Substitutions in a minibinder against a ribonuclease P protein

The target is the protein component of ribonuclease P from Sulfurihydrogenibium.

Target sequence: MFTLKKKDIQNVFSNKQIIDNEDFLVVYLKNDQEKSRYAFVASKKNFKKSVDRNRAKRLLREAVRLRLNLLDDLKYDMIFIAKKSILNKKVYDILSQLDTVIGKLKNYD

Starting binder sequence: NLSEKEEKAIDQFLDKLGAFVDEGPSTREIDRFIDAIAKFLSEGNKDFDFDDEESRKKLLKAIKKADPESKKALKKFAELLGIDVNN

A model of the two together, with the target as the first chain:
Amino acid sequence: MFTLKKKDIQNVFSNKQIIDNEDFLVVYLKNDQEKSRYAFVASKKNFKKSVDRNRAKRLLREAVRLRLNLLDDLKYDMIFIAKKSILNKKVYDILSQLDTVIGKLKNYD
Amino acid sequence: NLSEKEEKAIDQFLDKLGAFVDEGPSTREIDRFIDAIAKFLSEGNKDFDFDDEESRKKLLKAIKKADPESKKALKKFAELLGIDVNN
Repeated sequence: MFTLKKKDIQNVFSNKQIIDNEDFLVVYLKNDQEKSRYAFVASKKNFKKSVDRNRAKRLLREAVRLRLNLLDDLKYDMIFIAKKSILNKKVYDILSQLDTVIGKLKNYD
Repeated sequence: NLSEKEEKAIDQFLDKLGAFVDEGPSTREIDRFIDAIAKFLSEGNKDFDFDDEESRKKLLKAIKKADPESKKALKKFAELLGIDVNN
């Protein structure tokens, strides 16, 4: 899984598209790299305890890891932003939403 | 490469975007929020720091100059940062 660095996050925001889900937001842009790159965000304002922020990021990261074979070759820079509701969920709940995201990305021209 | 201040500014943006998204805004409101803050940062504020008085003055000035939709987004950003935007 390739990490999206902060300077590349800045570039994503300049020409981004978004997909809003129940438990997370995806901000994304097609890249010119060999593979997709990923960043995971949990706001300190929403996730005051570090254990909760780390759990939110881990849920998103695990879901992406389980779908890397479908995501990596799409060549998107992707920022995953957790909502507080994610703490009440299991990885399968996140995968269901991620599969919908993947369907949208595959249909993108 | 980004300076340490520029990285902090991106971290602040990402943190407040996460907070805003959780308030349950529409997809259009999220899109406008991102656009307004990204534009603000690109216009000579890449090293924005809410702890810095000059940075806060620049944000307040940008709010006064902004079109109505950008103004709403920048006011929300300031509110999430804890900056008083009384106008």

Every complex described here is modeled, and every binding outcome is a prediction from those models rather than a measurement.

What happens when the binder takes Leu2Lys in its opening loop and Ile10Asn in helix 1?

Result: The mutant ranks lower than the starting design. Leu2 rests against the target's Lys6 and Lys7, whereas Lys2 finds no lasting partner, perhaps because like charges repel. Asn10 hydrogen-bonds to target Gln10 and the Lys6 backbone, but these bonds apparently do not repay the lost nonpolar contact.

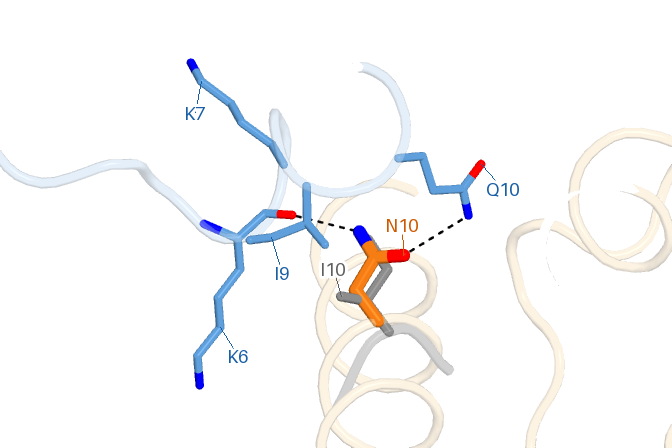
Ile10Asn beside target Lys6, Ile9 and Gln10, with the old side chain gray, the new one orange and target residues blue. The close-ups each come from a single predicted structure, whose polar contacts are dashed; a bond that most other predictions lack is treated as absent in the text.

How do two leucines in helix 1, Ile10Leu and Asp22Leu, fare?

Result: Predicted binding is much weaker. Leu10 stays on target Lys6 and trades Gln10 for Ile9. Asp22 lies against target Asn46, Lys83 and Lys84 and hydrogen-bonds to the Lys84 backbone. Leucine's side chain cannot make that bond and keeps only Asn46, probably the costlier change.

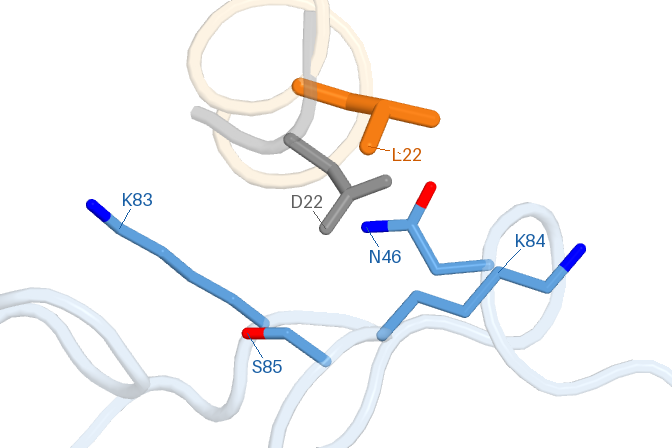
Asp22Leu beside target Asn46, Lys83 and Lys84.

What if helix 1 carries Phe13Ile and Gly18Thr?

Result: This pair ranks far worse. The binder's Phe13 leans on the target's own Phe13, which isoleucine only grazes. Thr18 keeps glycine's backbone hydrogen bond to target Asn46 and adds contact with Ser43 and Ile81, which may amount to crowding where the helix passes close.

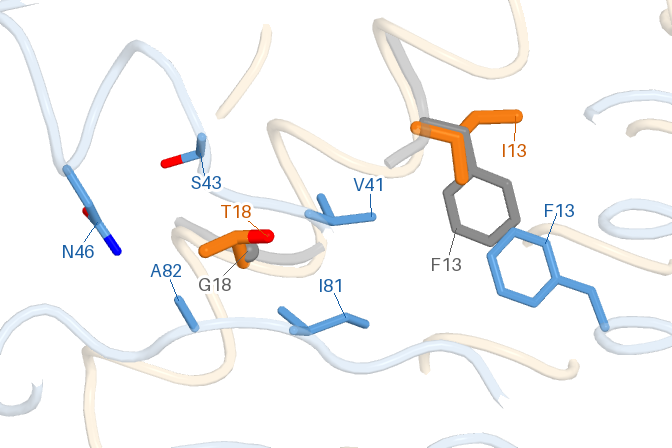
Gly18Thr and Phe13Ile with target Phe13, Ser43, Asn46 and Ile81.

What comes of Asp15Asn in helix 1 with Leu80Phe in helix 4?

Result: The substitutions are predicted to destabilize the complex greatly. Asp15 hydrogen-bonds to target Ser43 through both backbone and side chain, and also to the Lys44 backbone. Asn15 loses the bonds to Ser43, suggesting that this loop prefers a carboxylate. Phe80 hardly reaches target Lys45, where leucine rested, and binder Val21 leaves target Leu25 and Lys83. New hydrogen bonds to target Asn46 and Asp20 do not appear to compensate.

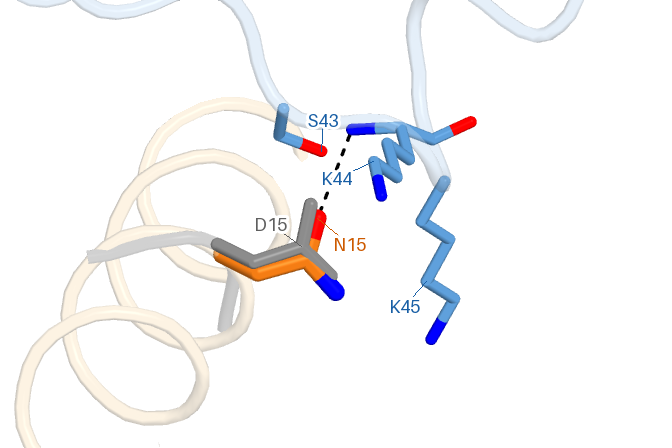
Asp15Asn beside target Ser43, Lys44 and Lys45.

And Asp11Asn in helix 1, together with Leu80His?

Result: The mutant is predicted to bind worse. Asp11's salt bridge to target Lys6 becomes a neutral hydrogen bond, and His80 only brushes target Lys45. Binder Ile10 and Val21 also lose contacts, so the cost may be spread over several sites.

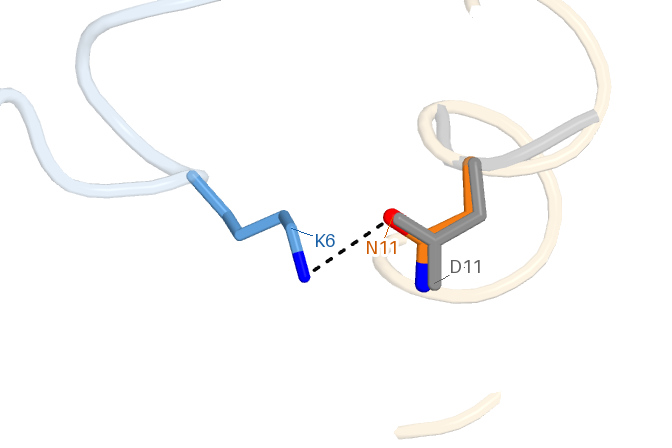
Asp11Asn beside target Lys6.

How does the complex respond to Phe13Met and Asp22Glu?

Result: Predicted binding is stronger, and both substitutions are carried forward in the best design so far. Flexible, nonpolar Met13 still lies against target Phe13. Glu22 preserves the charge, the contacts with target Asn46, Lys83 and Lys84, and the bond to the Lys84 backbone. With the same partners as before, and binder Val21 losing target Leu25, the contacts do not explain the gain, and neither substitution can be credited alone.

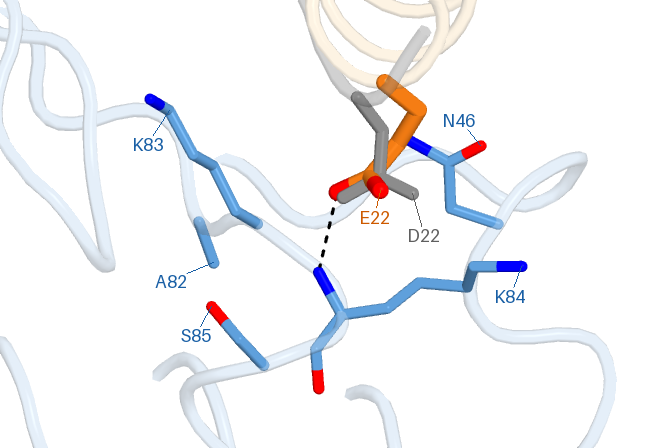
Asp22Glu beside target Asn46, Lys83 and Lys84.

In helix 2, what do Thr27Tyr and Leu41Gln do?

Result: The ranking is about the same, and neither is kept. Tyr27 sits on target Ile18 as threonine did, and neither residue at position 41 has a steady target partner. Binder Leu17 picks up target Leu25 without evident benefit.

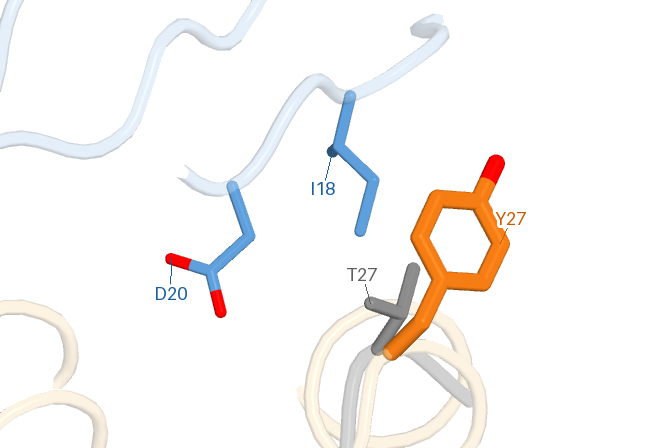
Thr27Tyr beside target Ile18 and Asp20.

What about Ile34Val and Leu41Phe in the same helix?

Result: The mutant ranks lower than the best design so far. Ile34 spans target Phe13, Lys16 and Val27, and the shorter valine misses Val27, plausibly leaving this patch underfilled. Phe41 merely skims target Gln10, while binder Glu22 loses target Lys83.

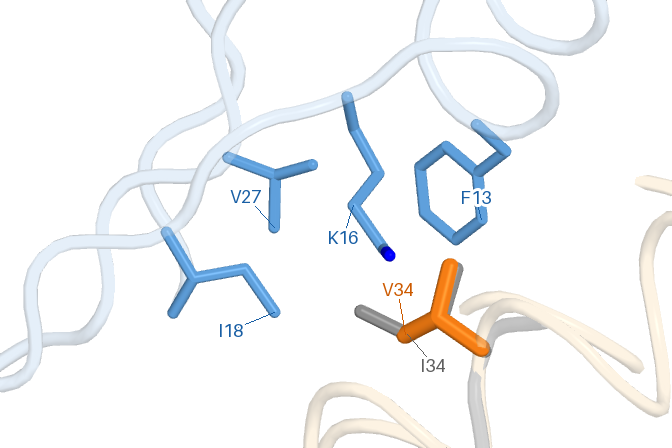
Ile34Val among target Phe13, Lys16, Ile18 and Val27.

Where do Asp11Gln and Gly18His take the design?

Result: It is predicted to bind far worse. Gln11 replaces the salt bridge to target Lys6 with a hydrogen bond. His18 meets target Ala42, Ser43, Asn46, Phe47 and Ile81 and bonds to the Ser43 and Ala82 backbones. Yet binder Asp15 loses hydrogen bonds to target Ser43 and Lys44, and binder Lys16 comes near the like-charged target Lys45. Bulk at position 18 may buy its contacts by displacing the helix.

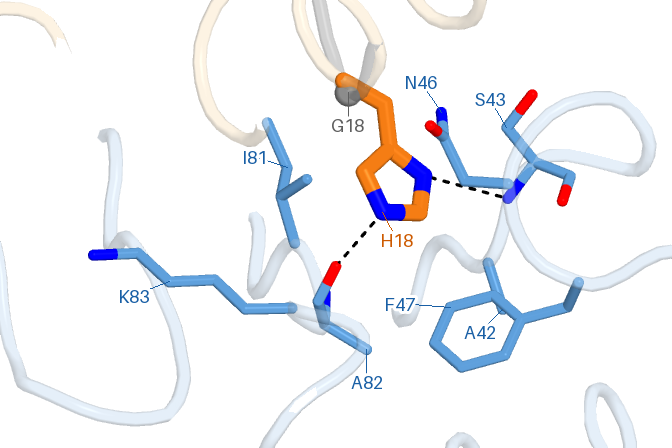
Gly18His among target Ala42, Ser43, Asn46, Phe47 and Ile81.

What follows from pairing Asp15Thr with Glu22Tyr?

Result: The pair ranks far lower. Thr15 retains only its backbone bond to target Ser43. Tyr22 touches target Asn46, Phe47 and Lys84 but gives up Lys83 and the Lys84 backbone bond. Removing two acids from a lysine-rich surface probably sacrifices charge attraction as well.

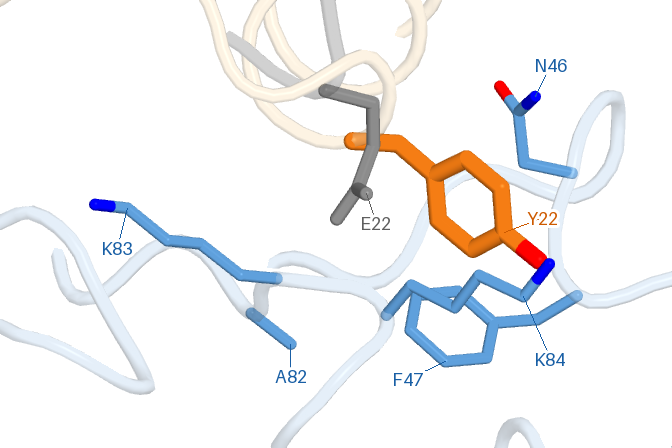
Glu22Tyr beside target Asn46, Phe47, Lys83 and Lys84.

How does a mutant with Asp11Glu and Ile34Gln compare?

Result: Predicted binding is far weaker. The binder cannot be placed reliably, so its new contacts are unknown. Glu11 keeps the charge that paired with target Lys6 but changes its reach, and Gln34 puts a polar amide where isoleucine met target Phe13 and Val27. Either could be responsible.

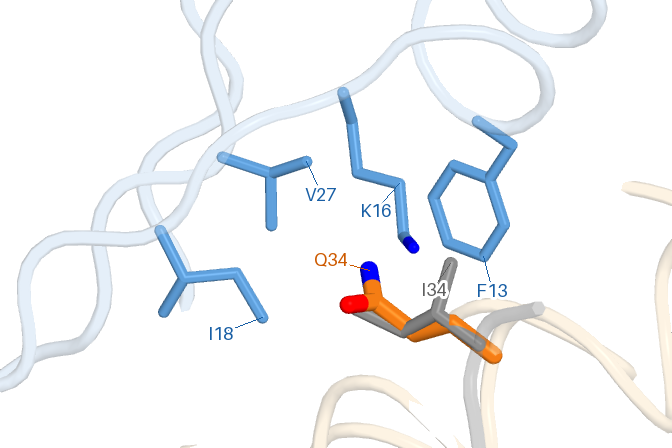
Ile34Gln with target Phe13, Lys16 and Val27.

What if Leu2Glu accompanies Asp15Thr?

Result: Together they are predicted to destabilize the complex severely. No trustworthy arrangement emerges, so one can only infer that the binder misses leucine's contact with target Lys6 and Lys7, aspartate's bonds to target Ser43 and Lys44, or both.

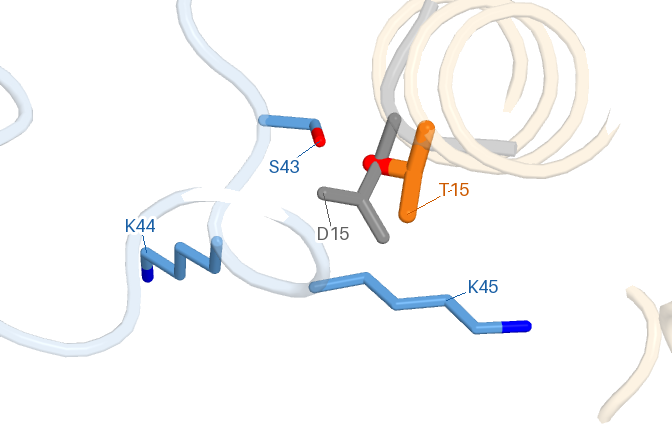
Asp15Thr with target Ser43, Lys44 and Lys45.

What is the effect of Asp15Ser and Leu17Tyr, both in helix 1?

Result: The mutant ranks much worse. Its position on the target is uncertain. Serine may be too short to reproduce aspartate's hydrogen bonds, and tyrosine may be too large for Leu17's place against target Phe13 and Ile81.

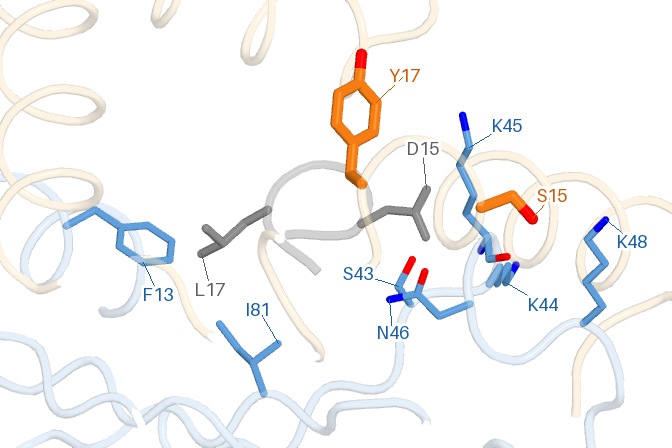
Asp15Ser and Leu17Tyr, laid onto the earlier design's pose, with target Phe13, Ser43, Lys44 and Ile81.

How do Asp35Pro in helix 2 and Lys46Ser in a binder loop turn out?

Result: The design is predicted to bind much worse. The model offers no dependable contacts for it. Beforehand, Asp35 forms a salt bridge with target Lys16, while Lys46 scarcely meets target Gln10. Proline lacks the backbone NH that a helix uses, so it may distort helix 2.

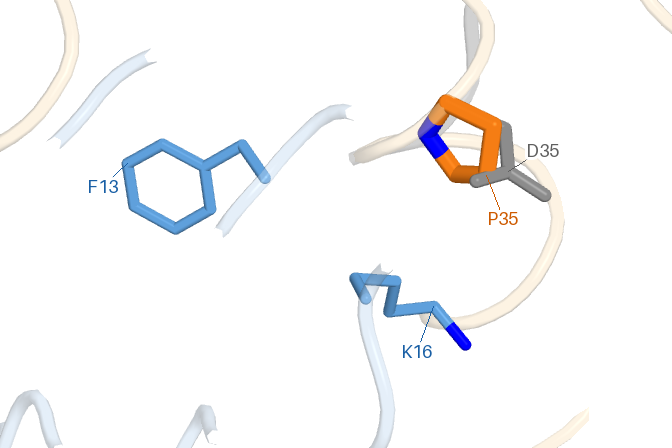
Asp35Pro with target Phe13 and Lys16.

And Asp35Ser, with Phe77Tyr in helix 4?

Result: These substitutions are predicted to stabilize the complex, and both join the best design so far. Ser35 hydrogen-bonds to target Lys16, so the former salt bridge seems dispensable. Position 77 has no steady target contact before or after, and binder Leu17 gains target Leu25. A subtle repacking is possible, but the contacts do not show which substitution helps.

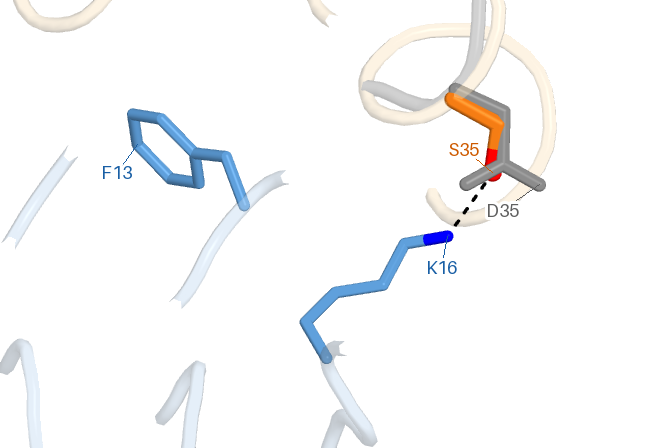
Asp35Ser beside target Phe13 and Lys16.

What do Met13Leu and Lys46Gln bring?

Result: Predicted binding is essentially unchanged, and neither is adopted. Leu13 covers target Phe13 as methionine does, and Gln46, like lysine, only grazes target Gln10. Position 13 seems to accept different nonpolar side chains provided they reach the ring.

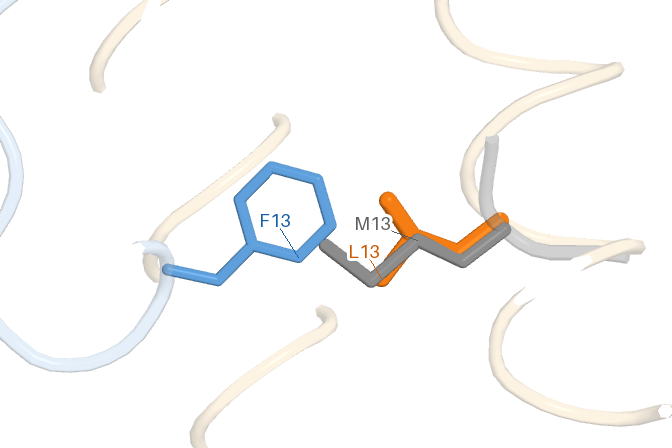
Met13Leu beside target Phe13.

What happens when helix 2 takes Asp31Phe and Leu41Lys?

Result: The mutant ranks far lower. Its modeled placement is too uncertain to interpret. Asp31 holds target Lys16 by a salt bridge and a backbone hydrogen bond, and phenylalanine cannot supply the charge. Leu41 makes only glancing contact with target Gln10, though a lysine there might be repelled by this basic surface.

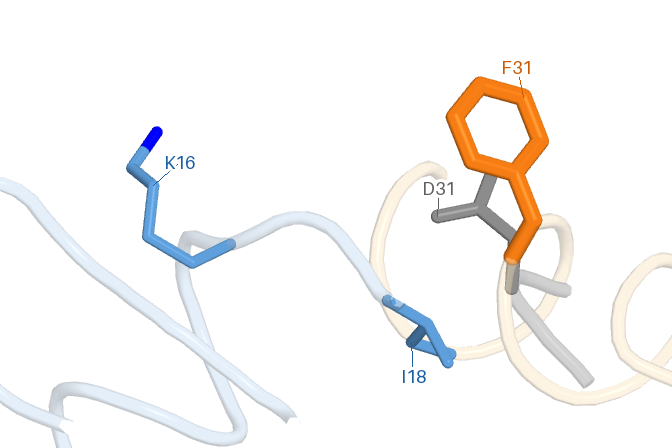
Asp31Phe with target Lys16 and Ile18.

How does the binder fare with Glu22Arg and Leu80Asp?

Result: Predicted binding is much weaker. Asp80 gains a salt bridge to target Lys45, but Arg22 loses target Lys84 and hardly meets Asn46 and Lys83, plausibly through charge repulsion. Binder Asp15 also loses a bond to the target's Lys45 backbone, and Leu17 leaves target Leu25.

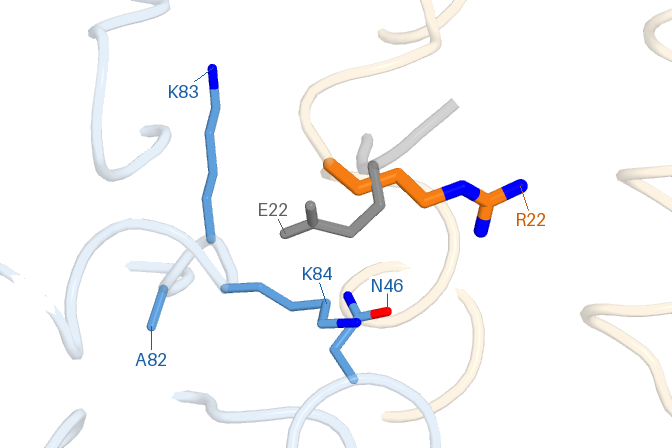
Glu22Arg beside target Asn46, Lys83 and Lys84.

The best design overall carries Phe13Met, Asp22Glu, Asp35Ser and Phe77Tyr. It ranks far higher than the start, and its interface is predicted with confidence.

Final binder sequence: NLSEKEEKAIDQMLDKLGAFVEEGPSTREIDRFISAIAKFLSEGNKDFDFDDEESRKKLLKAIKKADPESKKALKKYAELLGIDVNN

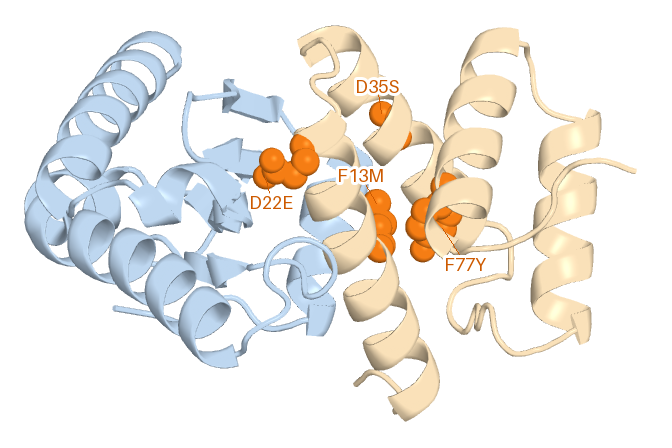
The whole final complex, with the target pale blue, the binder pale orange and the side chains that differ from the start as orange spheres.

What, then, does this target want? The predictions favor well-placed acids facing its lysines and loop backbone: binder Asp11 at target Lys6, Asp15 at Ser43 through Lys45, Glu22 at Asn46, Lys83 and Lys84, and Asp31 at Lys16. Every mutant that replaces Asp15 or removes the acid at position 22 ranks far lower, whereas position 35 can do with a neutral serine.

Between these polar anchors, the predictions favor nonpolar side chains. Binder Met13 or Leu13, along with Leu14, Leu17, Ile34 and Ala38, surrounds target Phe13, binder Ile30 covers target Ile18 and Leu25, and binder Leu2 and Ile10 lie along target Lys6. Glycine is preferred at binder position 18.

The predictions argue against bulk at binder position 18, a shorter or polar residue at 34, proline within helix 2, and positive charge facing the target's lysines. Because the substitutions come in pairs, these preferences remain inferences, firmest where several mutants agree.